The target is a NUDIX domain-containing protein from Kitasatospora purpeofusca.

Target sequence: MMDTLLANPPRRRSDHFALVRNAEGAVLAVATTYQNGLVLPGGSAEANELPHFAARRHVETVTGLALPLHRVAAIDYTDAQLFPERLTLVFDGGTATPDEEAMVELHLPPDDIKLLHWVGPRDIPILMHPDHARLVEQAINALDRQATLPLLLRGVPTS

Starting minibinder sequence: MTRKEVKKKFKRLFFEWIRERFPDAGGEEEEEKSRAIRNFAEALKTLKRRIKDPEALEAAYQIALDAVKEGMTAEEILDLILN

Co-folded model of the target and the binder:
């Protein structure tokens, strides 16, 4: 007989965001109609959607950028509190070229996105949603200063 | 028309023109397409910062759209509109 866990394994939601910076080091972020504070562009996967394909799809819809998003810069776990548990992947979106900045400037985002903004490093803790501010700082550390990725718990290294 | 509606209108009109003028992705005119996108983006970014009145912004965006279609640089467009 098939084991109950084999037939109905625990399931975990996943979210997929991109860290895109410009030449000045500012981070591309979005204001939504449903969240306080700016967040990274991204979203959830559909069934059987590869994680980086989910990231690409959401990032292109929200920002207009078609980025490869092959490299993970942060892995975060959020335990269940008011909302279900989830894993969050932040992908390295690289540094935007002038053409990419122009595309972001001209892009028409979906109605649930109020604006896109390049958030300077000093403004990250002020303007961004706290969870995303911690993700961004850890992702930048991993890309710029560390050889390995620490596992995060609500944006704080577990080590 | 609000400032937000003006911005949306002209972004839509610009990409309608881009698709018509440069129908092939990665074609021979890719450099010209990239220049138009950069110049229009830079012009609009400056104009939305400098012009707060929605009707004045709409007029400025119309001039910018016509000028970028003629191949003008962002500097030329802004000089045309702000001087």
């Amino acid at each position: 007989m098939m084991d109950t866990l084999l037939a109905n394994p625990p399931r975990r939601r996943s979210d997929h965001f991109a860290l895109v910076r410009n030449a000045e080091g500012a981070v591309l972020a979005v204001a939504t109609t449903y969240q306080n504070g700016l967040v990274l562009p991204g979203g959830s996967a559909e069934a059987n959607e590869l994680p980086h394909f989910a990231a690409r799809r959401h990032v292109e819809t929200v920002t207009g950028l078609a980025l490869p998003l092959h490299r993970v810069a942060a892995i975060d776990y959020t335990d269940a509190q008011l909302f279900p548990e989830r894993l969050t992947l932040v992908f390295d979106g690289g540094t935007a070229t002038p053409d990419e900045e122009a595309m972001v400037e001209l892009h028409l985002p979906p109605d649930d996105i109020k604006l896109l903004h390049w958030v300077g490093p000093r403004d990250i803790p002020i303007l961004m949603h706290p969870d995303h501010a911690r993700l961004v700082e850890q992702a930048i550390n991993a890309l710029d200063r560390q050889a390995t990725l620490p596992l995060l718990l609500r944006g704080v290294p577990t080590s | 028309m609000t400032r937000k509606e003006v911005k949306k209108k002209f972004k839509r009109l610009f990409f309608e023109w881009i698709r018509e003028r440069f129908p092939d992705a990665g074609g021979e005119e890719e450099e010209e397409k990239s220049r138009a996108i950069r110049n229009f983006a830079e012009a609009l970014k400056t104009l939305k910062r400098r012009i707060k009145d929605p009707e004045a912004l709409e007029a400025a965006y119309q001039i910018a759209l016509d000028a970028v279609k003629e191949g003008m640089t962002a500097e030329e467009i802004l000089d045309l509109i702000l001087n």

Nothing here was tested at the bench: all structures and binding outcomes are computed predictions.

The binder's Arg38, in helix 2, rests against target Pro98 and forms a salt bridge with Asp99. What does Arg38→Ala do?

Predicted binding is much weaker, so the starting design remains the parent sequence. The model cannot place the variant reliably, probably because alanine offers neither the reach nor the charge to engage Asp99.

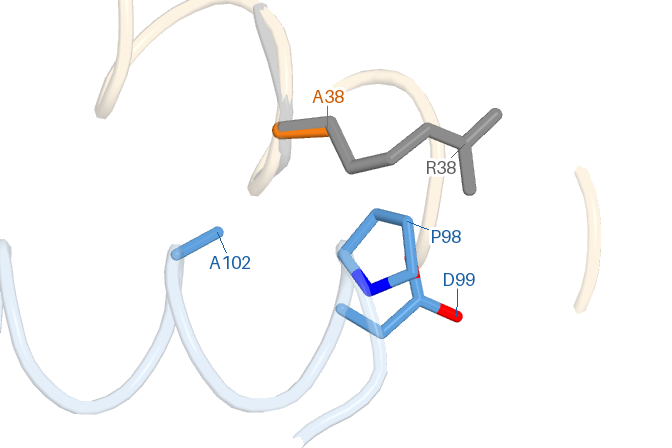
Arg38→Ala overlaid on the parent's pose, with the old side chain gray, the new one orange, and target Pro98, Asp99 and Ala102 blue. Dashes in these pictures mark polar contacts in a single prediction; the text goes by what most predictions agree on, which may be fewer bonds.

What about Lys7→Gln, at a helix 1 position with no lasting target contact?

This variant is a better predicted binder and becomes the parent sequence. Gln7 makes no consistent contact either, so the contacts leave the gain unexplained.

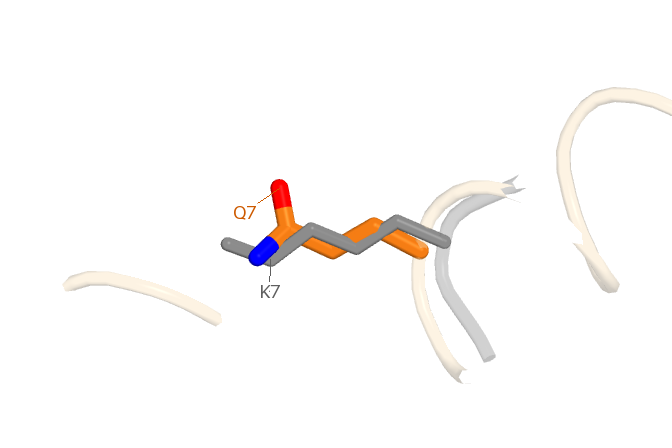
Lys7→Gln, with no target residue near enough to draw.

Phe15 in binder helix 1 lies against target Met103 and Leu106, while Thr46 and Arg49 in helix 2 have no regular partners on the target. How do Phe15→His, Thr46→Val and Arg49→Glu fare together?

The modelled interface improves, and all three swaps are kept. His15 still touches Leu106 and now hydrogen-bonds to its backbone. That bond, which a phenylalanine ring cannot make, may help, though no swap can be credited individually.

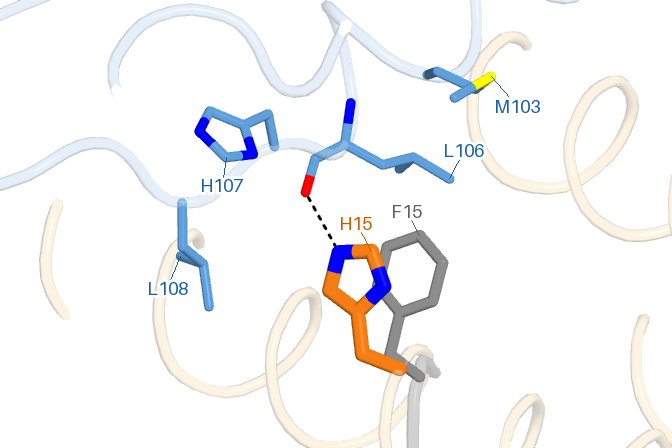
Phe15→His beside target Met103, Leu106, His107 and Leu108.

Lys11 in binder helix 1 hydrogen-bonds to the backbone of target Glu105 and lies along Leu106 and Leu108. In helix 2, Arg38 and Lys48 form salt bridges with target Asp99 and Glu105, respectively. What follows from Lys11→Ala, Arg38→Met and Lys48→Trp?

The variant is far inferior by the score and is dropped. No dependable binding arrangement emerges, plausibly because three positive charges vanish opposite an acidic surface.

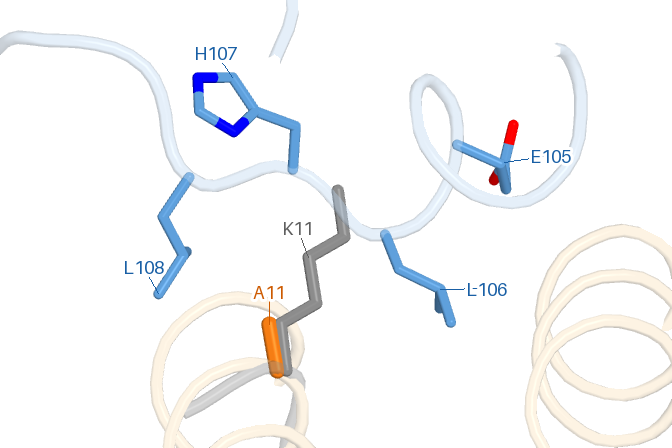
Lys11→Ala overlaid on the parent's pose, near target Glu105 through Leu108.

Along binder helix 2, Ser34 grazes target Asp99, Arg38 pairs with it, and Lys45 leans on target Glu105. How does the design respond to Ser34→Arg, Arg38→Trp and Lys45→Arg?

Predicted affinity is lower, and the parent sequence stays. Arg34 and Arg45 merely repeat the old contacts, Trp38 only brushes Pro98, Asp99 and Ala102, and binder Ile37 loses target Ala102. The new arginines apparently do not replace the lost salt bridge.

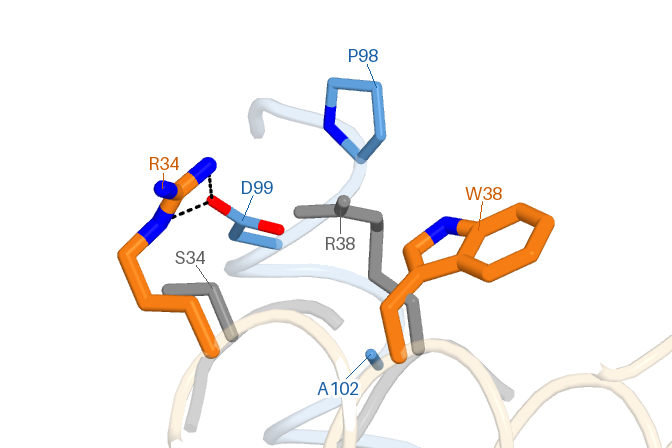
Arg38→Trp and Ser34→Arg near target Pro98, Asp99 and Ala102.

Ala41 in binder helix 2 sits against target Ala102, Glu105 and Leu106. What is the effect of Ala41→Val?

The modelled interface deteriorates sharply, and the swap is discarded. Val41 touches the same residues, but binder Ile37 and Arg38 lose their packing against Ala102 and Asp99. The branched side chain probably wedges the binder and target helices apart.

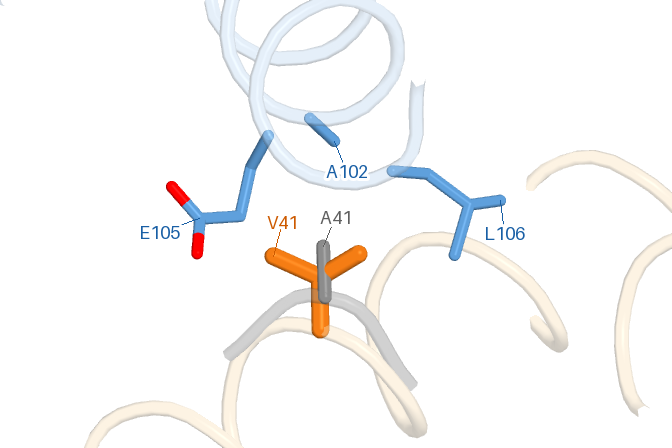
Ala41→Val facing target Ala102, Glu105 and Leu106.

The neighboring binder residue, Phe40, contacts target Leu106. What happens with Phe40→Trp?

The result is a far poorer predicted binder, so phenylalanine stays. The model finds no trustworthy complex, perhaps because the larger ring does not fit beside Leu106.

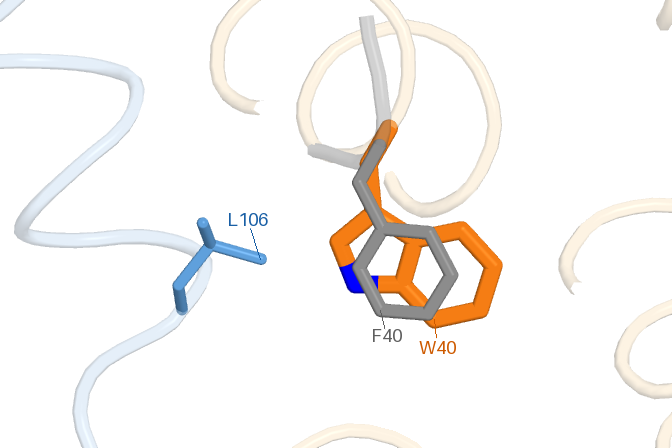
Phe40→Trp beside target Leu106.

Ile37 in binder helix 2 touches target Ala102, whereas Tyr61 in helix 3 has no stable target contact. What comes of Ile37→Met with Tyr61→Leu?

Predicted affinity is higher, and both swaps enter the parent sequence. Met37 reaches target Met103 and Leu106, binder Lys8 gains a salt bridge with target Asp111, and binder Lys11 adds a hydrogen bond to the backbone of target His107. Flexible methionine may suit this hydrophobic patch, although Leu61 could also contribute.

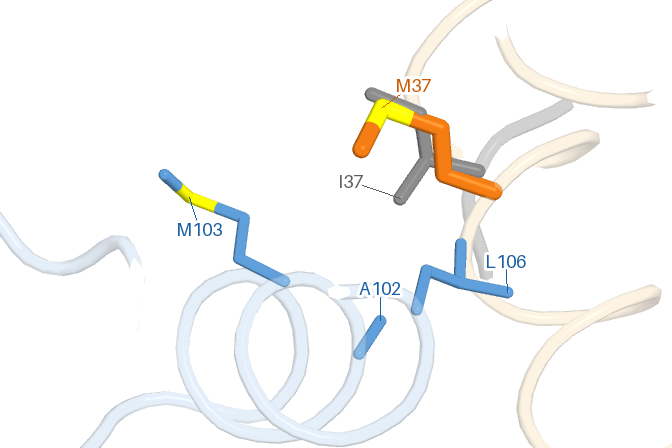
Ile37→Met near target Ala102, Met103 and Leu106.

Binder Lys11 now bonds to the target backbone at Glu105 and His107 while lying along Leu106 and Leu108. How does Lys11→Met compare?

Predicted binding is weaker, so lysine is retained. Met11 nestles against Leu106, His107 and Leu108, but both hydrogen bonds disappear, as does binder Lys8's salt bridge. Hydrophobic contact alone seems not to replace lysine's amino group.

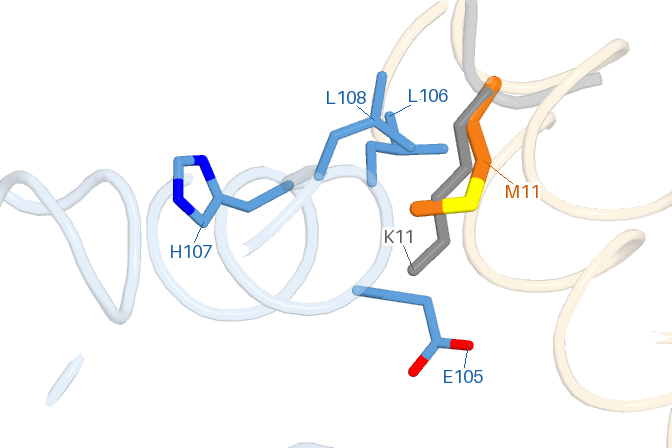
Lys11→Met alongside target Glu105 through Leu108.

Binder Met37 contacts target Met103 and Leu106, and binder Ala41 meets Ala102, Glu105 and Leu106. Where do Met37→Phe and Ala41→Gly lead?

This pair is inferior by the score and is set aside. Phe37 keeps methionine's partners, but Gly41 only skims Glu105 and Leu106. In binder helix 1, Lys4 and Lys11 lose their bonds to target Lys114 and His107, and His15 loses its packing. Glycine may leave a gap or loosen the helix, though its effect is not isolated.

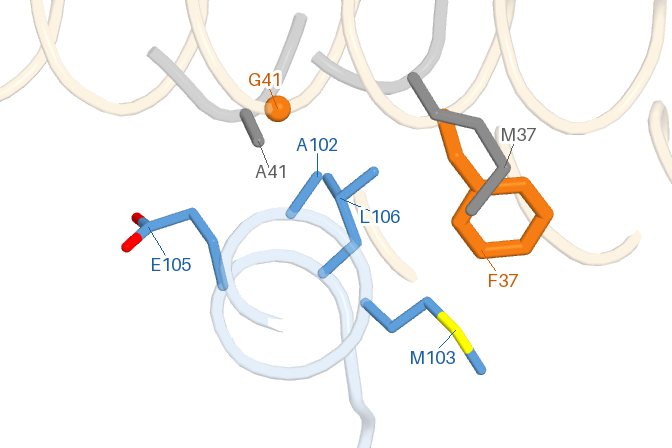
Met37→Phe and Ala41→Gly opposite target Ala102, Met103, Glu105 and Leu106.

Binder Arg38 and Lys48 pair with target Asp99 and Glu105. What do Arg38→Glu and Lys48→Tyr bring?

Predicted affinity is much lower, and neither swap is kept. Glu38 touches Pro98 and Asp99, placing two negative charges close together. Tyr48 finds no lasting partner, and binder Lys8's salt bridge also goes. Repulsion likely compounds the loss of attraction.

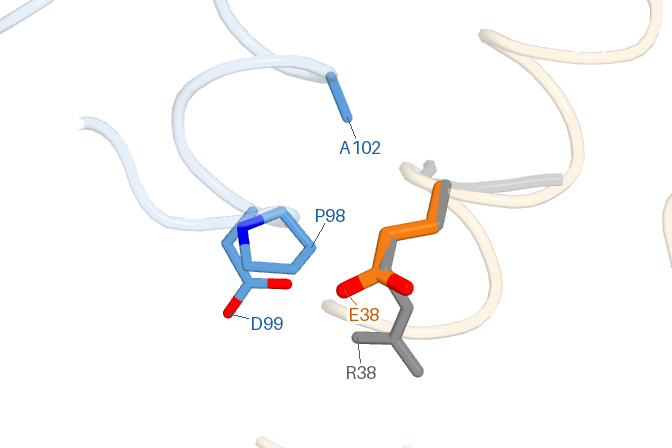
Arg38→Glu near target Pro98, Asp99 and Ala102.

Arg12 in binder helix 1 grazes target Leu108, Arg38 engages target Pro98 and Asp99, and Ala41 meets target Ala102, Glu105 and Leu106. How do Arg12→Trp, Arg38→Leu and Ala41→Asn perform?

They yield a much poorer predicted binder, which is dropped. Its placement on the target is uncertain. Lost charge at position 38 and crowding at 41 are both plausible causes.

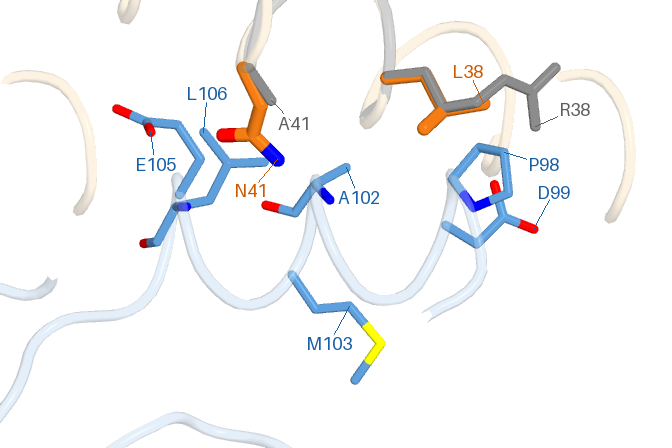
Ala41→Asn and Arg38→Leu overlaid on the parent's pose, near target Pro98, Asp99, Ala102, Met103, Glu105 and Leu106.

What if the only swap is Ala41→Leu, again opposite target Ala102, Glu105 and Leu106?

Predicted binding is far weaker, and alanine stays. No convincing complex is modelled. As with valine, the likely trouble is too much bulk where the helices approach closely.

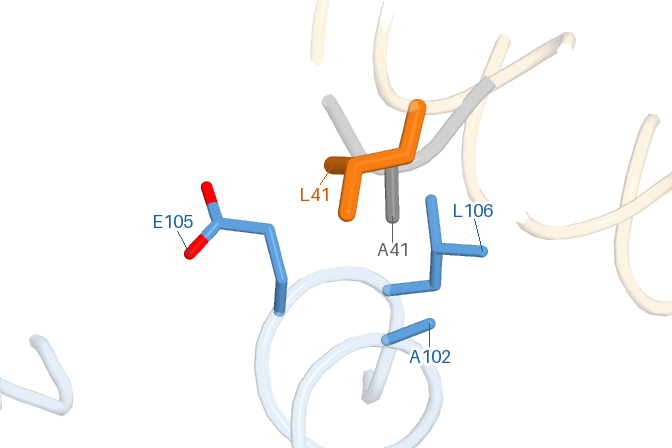
Ala41→Leu facing target Ala102, Glu105 and Leu106.

How does Lys11→His turn out, given that this binder lysine bonds to the backbone of target Glu105 and His107?

The modelled interface deteriorates greatly, leaving the parent sequence in place. His11 contacts Leu106, His107 and Leu108 and keeps the His107 bond, but loses the one to Glu105. A shorter, mostly neutral ring probably cannot span both sites. The contacts do not explain why it fares worse than methionine.

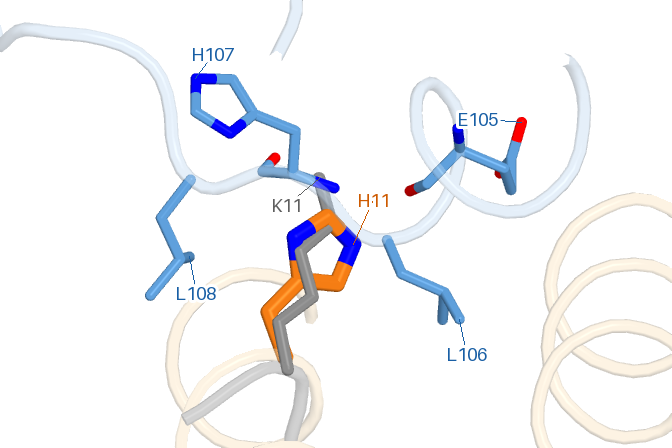
Lys11→His alongside target Glu105 through Leu108.

In binder helix 1, Lys4 bonds to the backbone of target Lys114 and Phe14 touches target Leu106, while Met37 in helix 2 meets target Met103 and Leu106. What results from Lys4→Arg, Phe14→His and Met37→Phe?

The variant is inferior by the score and is not carried forward. Arg4 bonds to the backbone of target Ile113 instead, Phe37 adds contact with Ala102, and His14 scarcely reaches Leu106. Thinner hydrophobic cover on Leu106 may be responsible, but the swaps cannot be separated.

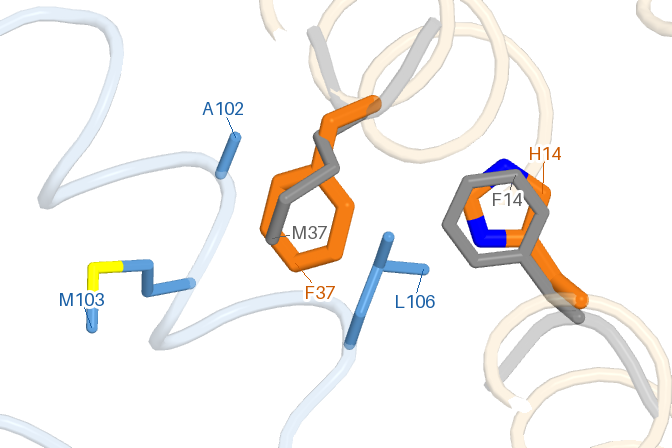
Met37→Phe and Phe14→His near target Ala102, Met103 and Leu106.

Lys8 in binder helix 1 touches target Leu108 and pairs with Asp111, while Lys4 and Met37 hold the contacts just described. What is the net effect of Lys4→Glu, Lys8→Arg and Met37→Arg?

Predicted affinity is about the same, and the parent sequence stands. Glu4 has no regular contact, and Arg8 keeps only Leu108. Arg37 lies against target Asp99, Ala102 and Met103 and takes over the Asp99 salt bridge from binder Arg38, which now touches Ala102. The new contacts may offset the losses.

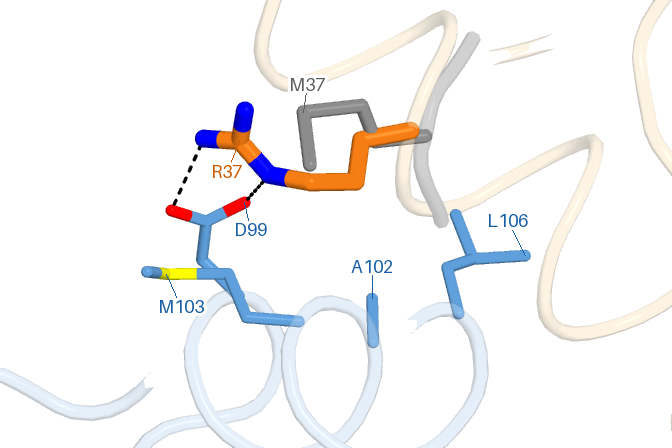
Met37→Arg near target Asp99, Ala102, Met103 and Leu106.

Binder Lys11 bonds to target Glu105 and His107, Arg38 pairs with target Asp99, and Lys45 rests on target Glu105. What happens with Lys11→Glu, Arg38→Val and Lys45→Ser?

Predicted binding is much weaker, and the variant is discarded. The model settles on no reliable arrangement, probably because removing three positive charges and adding a negative one suits this acidic site poorly.

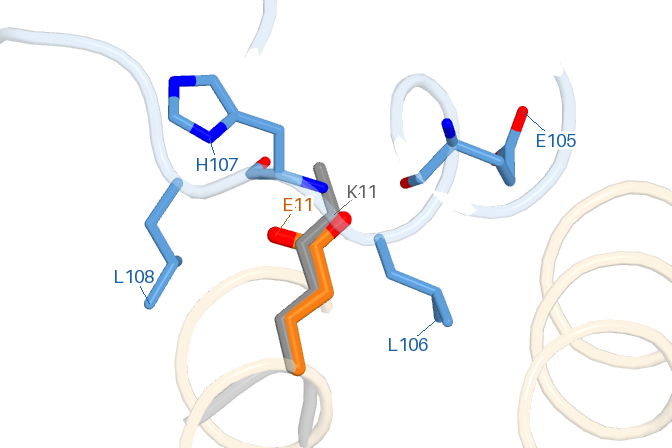
Lys11→Glu overlaid on the parent's pose, near target Glu105 through Leu108.

The best design overall carries Lys7→Gln, Phe15→His, Ile37→Met, Thr46→Val, Arg49→Glu and Tyr61→Leu. It is a far better predicted binder than the start, with a confidently modelled interface.

Final sequence: MTRKEVQKKFKRLFHEWIRERFPDAGGEEEEEKSRAMRNFAEALKVLKERIKDPEALEAALQIALDAVKEGMTAEEILDLILN

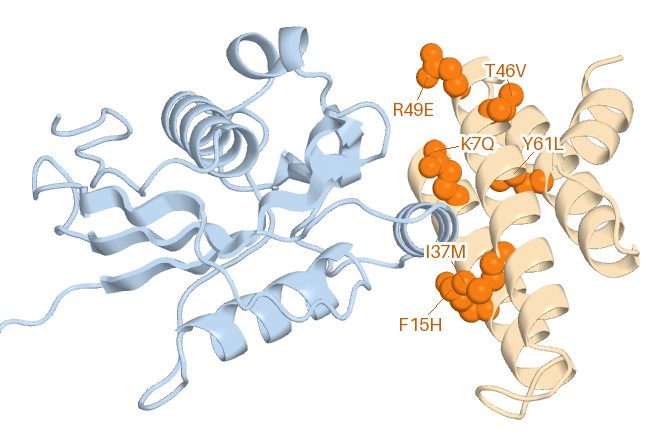
The final complex, with the target pale blue, the binder pale orange, and side chains that differ from the start as orange spheres.

For this target, the predictions favor a binder that surrounds target Leu106 with Phe14, His15, Met37, Phe40 and Ala41. Size appears to matter: alanine is preferred to valine or leucine at position 41, and phenylalanine to tryptophan at 40.

Around that core, they favor long, positive binder side chains: Arg38 facing target Asp99, Lys45 and Lys48 facing Glu105, and Lys8 facing Asp111, although that last salt bridge may be dispensable. Binder position 11 does best with lysine, which reaches the target backbone at both Glu105 and His107. The changes to avoid are extra bulk at 40 or 41, loss of Lys11, and a neutral or acidic residue at 38.